Researcher: What is the target, and where does the binder sit on it?

Modeller: The target is an arginyl-tRNA synthetase from Flavobacteriia, possibly just one domain of it. The site combines strands, helices and neighboring loops. A 65-residue minibinder meets it with two helices.

Researcher: Here is the target sequence: MIINTTYTDKEAARLIDTHLGESFSLMQRIKLKGIGSKRMIINDVSPKLKQYLNTVDDLSYGSIELRPKGILIHIHKKLTSFSWIVPYHKLHIYTSAYFSIHAEGNFIQFKKNKLYKENKAFIEKMKTQKNSVLNITDYYEG

And the starting binder: DDEIINYYYNMMDFYKILVFELLSKLADDPDDGELKAKIAAAEALKDYYRRLYLEAEERKRRANQ

How should I read the outcomes?

Modeller: The structures are computed rather than measured, so every effect on binding is a prediction too. Each mutant is built on the best design so far and compared with it.

Researcher: Take N6F, in the binder's first helix. N6 hydrogen bonds to target R39. What happens?

Modeller: The mutant ranks far worse, so N6 stays. Its placement on the target is too uncertain to describe contacts. The phenylalanine side chain cannot make that hydrogen bond, and its bulk may also be hard to accommodate.

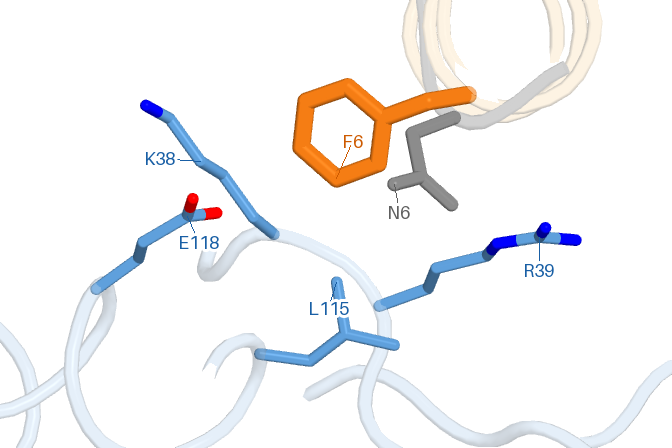
N6F near target K38, R39, L115 and E118, with the old side chain in gray, the new one in orange and target residues in blue. These views use one predicted model apiece and draw its polar contacts as dashes; the text goes by what most predictions agree on, which may be fewer bonds.

Researcher: In the second helix, L54 only grazes target K78 and L79. What about L54F?

Modeller: It is predicted to be tolerated, with no gain, and is not kept. The ring rests against both residues. Elsewhere, binder Y9 trades packing with target Y61 for contact with target S63, among other shifts, so gains and losses may cancel.

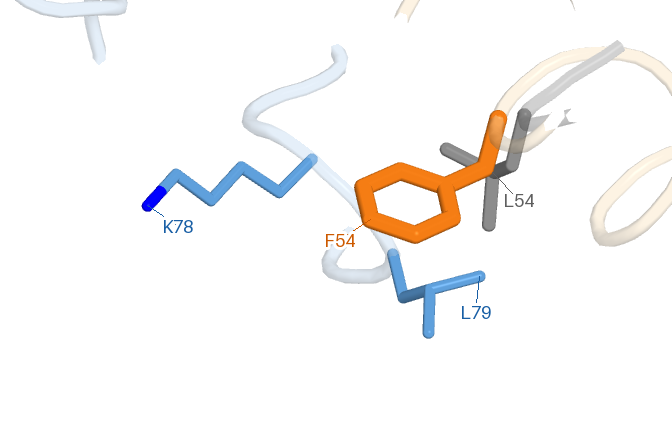
L54F beside target K78 and L79.

Researcher: E43, also in the second helix, hydrogen bonds to target T8. How does E43P fare?

Modeller: It ranks worse and is dropped. No reliable bound arrangement emerges. Proline removes the hydrogen-bonding carboxylate and tends to distort helices, and either could be responsible.

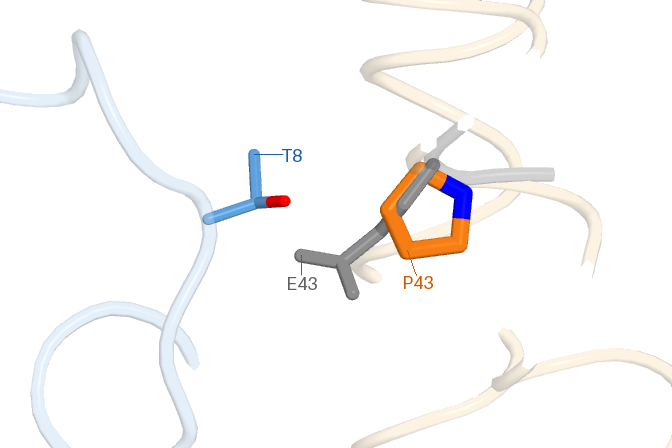
E43P with target T8.

Researcher: And E3Q? E3 lies near the start of the first helix, just brushing target K114.

Modeller: The ranking is essentially unchanged, and E3 remains. Glutamine finds no lasting contact with the target, which suggests that the original marginal contact contributes little in this design.

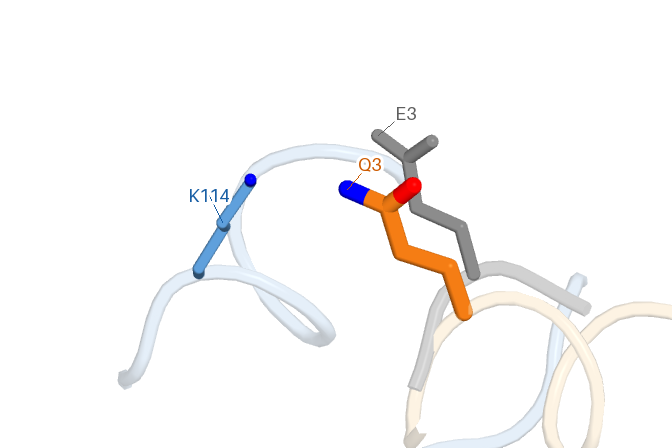
E3Q near target K114.

Researcher: V19, in the first helix, rests against target T8. What does V19I do?

Modeller: That mutant ranks better and becomes the best design so far. Isoleucine still lies against target T8, and its extra carbon may fill the space more snugly. Indirect effects could also matter: binder K16 now packs against target H74 and binder R61 forms a salt bridge with target D58, while binder K46 leaves target T8.

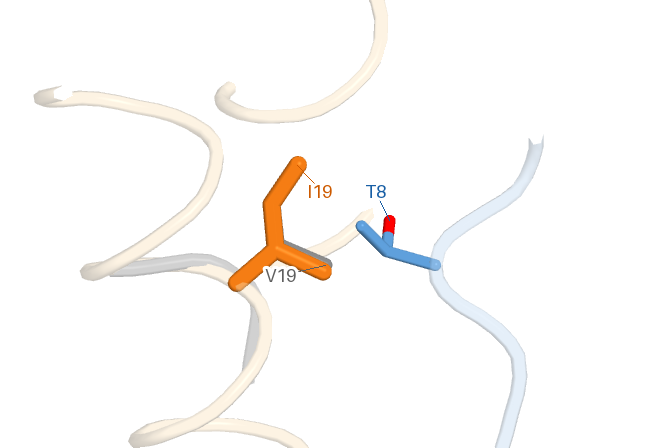
V19I beside target T8.

Researcher: Further along that helix, A27 has no consistent contact with the target. What about A27G?

Modeller: It is inferior by the score, so alanine stays. Glycine only skims target K10. Binder D28 exchanges a like-charge neighbor, target E22, for a salt bridge with target R14, while binder K16 loses its packing against target H74. These contacts do not clearly explain the result; glycine's flexibility may weaken the helix.

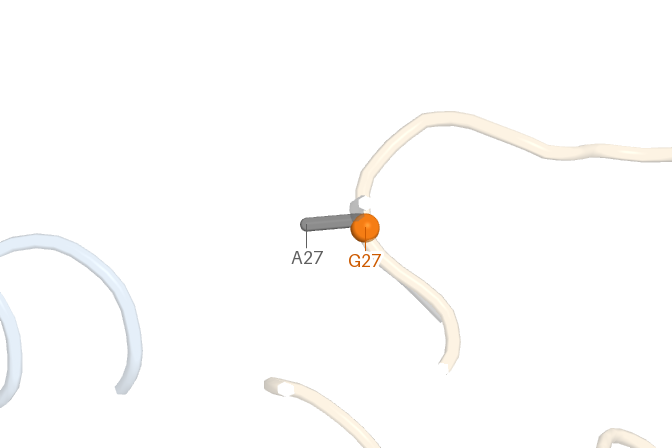
A27G, with no target residue close enough to be drawn.

Researcher: E21, in the first helix, lies against target S23 and R29 and forms a salt bridge with the latter. How does E21G compare?

Modeller: It ranks far better and is carried forward. Glycine makes only glancing contact with target S23 and R67, the salt bridge is gone, and binder S24 now packs against target E22. Perhaps the glutamate costs more in crowding or lost hydration than its salt bridge returns, and removing it lets the helix settle.

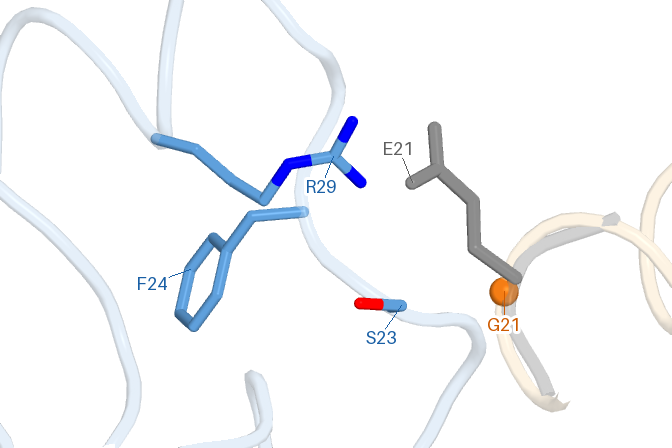
E21G near target S23, F24 and R29.

Researcher: R50, in the second helix, packs against target L79 and hydrogen bonds to its backbone. What happens with R50Q?

Modeller: The two designs rank about level, and R50 is retained. Glutamine hardly reaches target K78 and L79, but binder L54 comes to rest against target L79, possibly making up the difference.

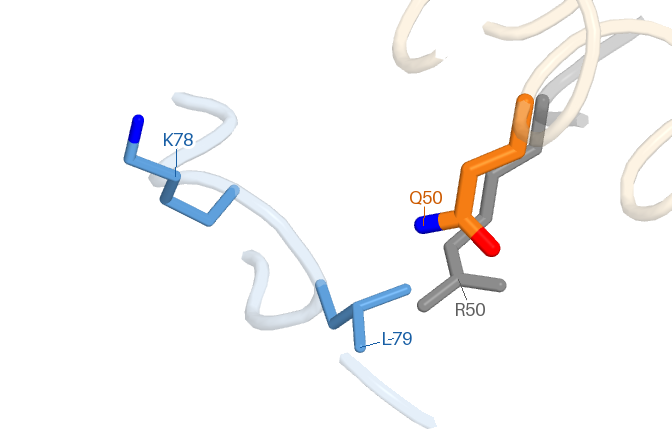
R50Q beside target K78 and L79.

Researcher: D13, in the middle of the first helix, hydrogen bonds to target S63 and H76, both on strands. What about D13E?

Modeller: The change is predicted to be damaging and is not adopted. Glutamate bonds to and packs against target H76 but loses target S63. Binder Y9 also loses its contacts with target Y61, and binder K16 its packing against target H74. Since the charge is the same, the extra length probably disturbs the local fit.

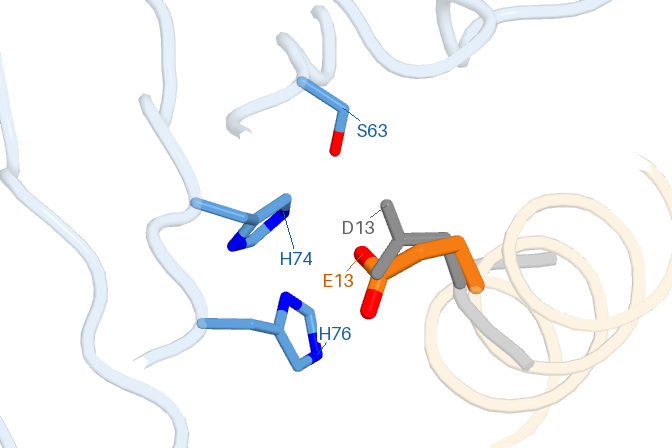
D13E with target S63, H74 and H76.

Researcher: L23, in the first helix, sits against target D9 and A13. How does L23N do?

Modeller: It ranks far worse, so leucine stays. Asparagine hydrogen bonds to the backbone of target T8 and touches target K10 instead, while binder K16 loses a hydrogen bond to target S83. The new polar contact seems a poor substitute for leucine's nonpolar packing.

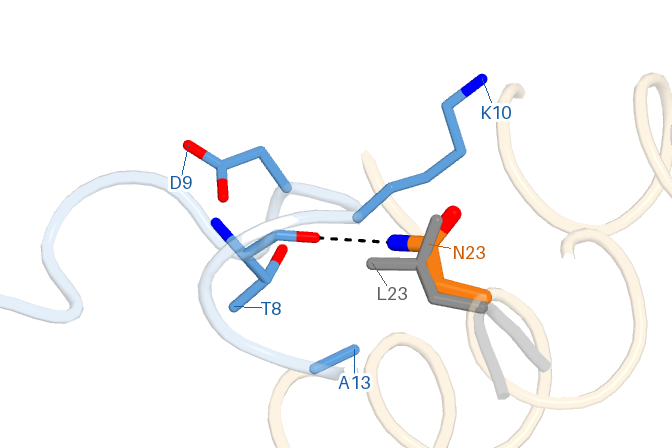
L23N among target T8, D9, K10 and A13.

Researcher: In the best design so far, K16 of the first helix hydrogen bonds to target T5, H74 and S83, and packs against that histidine. What does K16R do?

Modeller: This mutant is far inferior by the score and is discarded. Arginine keeps target H74 but loses target T5 and S83, and binder D13 loses its bond to target H76. Positive charge alone appears insufficient; the flat, branched guanidinium group may have an unsuitable geometry for these partners.

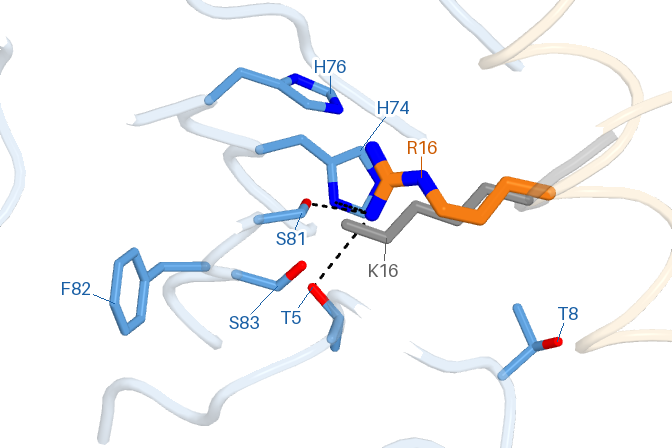
K16R with target residues including T5, H74, H76 and S83.

Researcher: Binder N6 still hydrogen bonds to target R39. What about N6S?

Modeller: Serine is predicted to be tolerated, without improvement, so N6 remains. It makes a hydrogen bond to the same arginine. Together with N6F, this suggests that the position suits a small polar side chain.

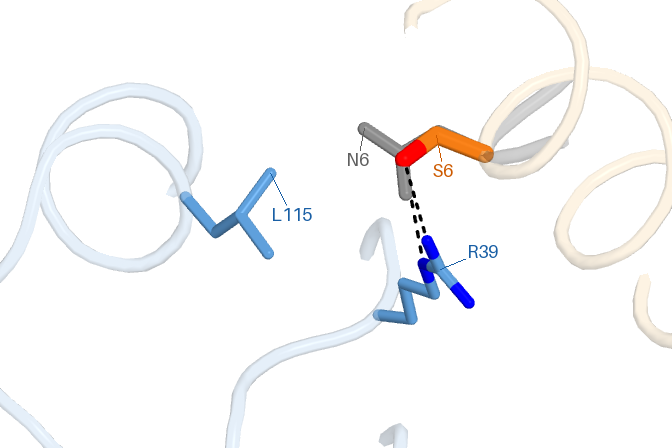
N6S near target R39 and L115.

Researcher: D13N replaces the aspartate that bonds to target S63 and H76 with its neutral amide. How does it rank?

Modeller: Worse, and aspartate is retained. Asparagine holds target S63 but loses target H76. Binder Y9 also parts from target Y61, and binder K16 from target S83. Read alongside D13E, this implies that both the short reach and the carboxylate matter.

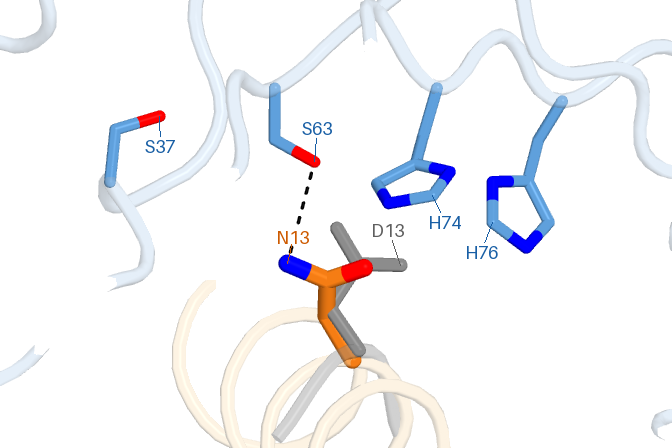
D13N with target S37, S63, H74 and H76.

Researcher: F20, in the first helix, nestles among target T5, T8, A12, A13 and I16. What is the effect of F20Y?

Modeller: It is predicted to be damaging, so phenylalanine stays. Tyrosine touches the same residues, leaving the result unexplained by the contacts. One possibility is that its hydroxyl enters a largely nonpolar patch without a hydrogen-bonding partner.

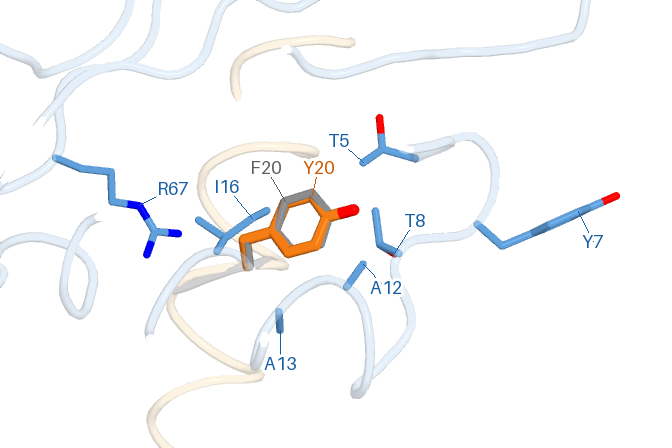
F20Y with target residues including T5, T8, A12, A13 and I16.

Researcher: What about K16Y, replacing the lysine that bonds to target T5, H74 and S83?

Modeller: It is superior by the score and becomes the best design so far. Tyrosine hydrogen bonds to target S83 and to both the side chain and backbone of target T5. It also packs against target T5, T8, H74, H76 and S81. Nearby, binder D13 and I17 gain packing against target H76 and H74 respectively, though some contacts elsewhere lapse. Unlike arginine, tyrosine preserves the bonds to target T5 and S83 while covering more surface, which likely explains the gain.

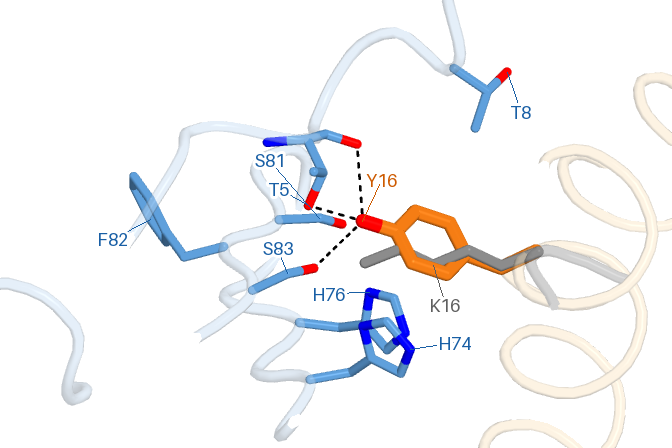
K16Y with target residues including T5, T8, H74, H76, S81 and S83.

Researcher: I5, early in the first helix, makes only faint contact with target R39. How does I5Y fare?

Modeller: It ranks worse, and isoleucine is kept. The ring lies against target R39, and binder Y9 regains a hydrogen bond to the backbone of target Y61. Those added contacts do not account for the decline.

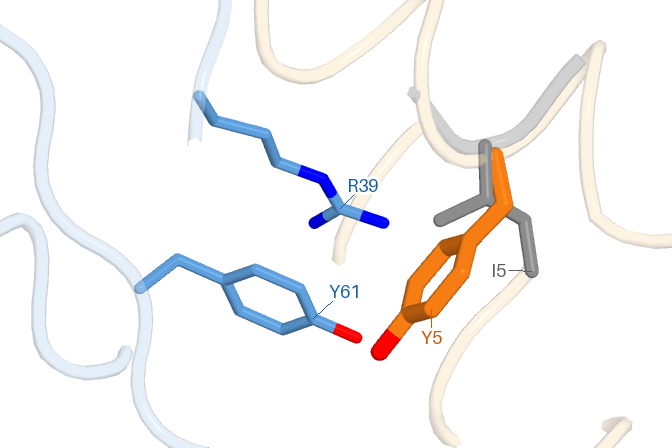
I5Y near target R39 and Y61.

Researcher: Binder D13 now packs against target H76 as well as bonding to it and to target S63. What happens with D13P?

Modeller: The change is predicted to be severely damaging and is rejected. Proline merely brushes target S37 and S63, without aspartate's hydrogen bonds. Among other shifts, binder Y9 loses its bond to the backbone of target H76, and binder E3 loses a salt bridge it now has with target K114. Proline probably compounds the lost polar contacts by distorting the main binding helix.

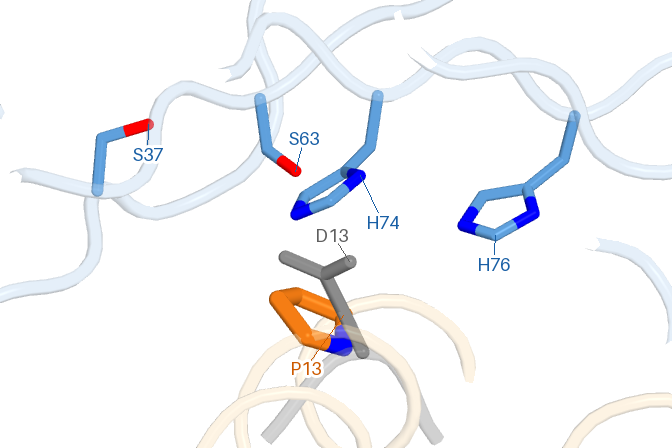
D13P with target S37, S63, H74 and H76.

Researcher: Which design comes out best overall?

Modeller: The one carrying V19I, E21G and K16Y. It ranks far better than the starting binder, and its interface is predicted with confidence.

Its sequence is: DDEIINYYYNMMDFYYILIFGLLSKLADDPDDGELKAKIAAAEALKDYYRRLYLEAEERKRRANQ

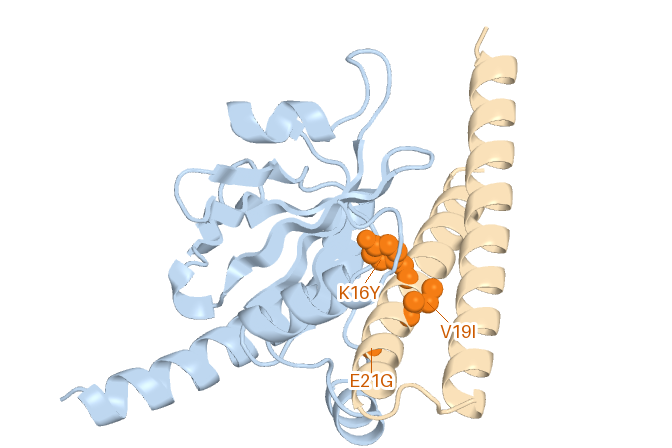
The whole final complex, with the target in pale blue, the binder in pale orange and the changes K16Y, V19I and E21G as orange spheres.

Researcher: So what does this target want from a binder?

Modeller: The predictions favor an interface carried mainly by the first helix. At its center, they favor aspartate at binder position 13, bridging target S63 and H76, and tyrosine at 16, bonding to target T5 and S83 while lying against the target's H74 and H76. Beside these, nonpolar I19, F20 and L23 on the binder cover the patch around target T8 and A13. Binder position 6 suits a small hydrogen-bonding partner for target R39, and position 21 does much better with glycine than with glutamate.

Binder Y9, N10, M12, I17 and S24 also meet the target, but no mutant tests their preferences. Binder positions 3, 50 and 54 accept the substitutions tried.

On the binder, the predictions argue against proline at 13 or 43, glycine at 27, tyrosine at 5, phenylalanine at 6, and added polarity at 20 or 23. They also disfavor the seemingly mild D13E, D13N and K16R, suggesting that the center of this site needs side chains of precisely matched shape and hydrogen-bonding ability.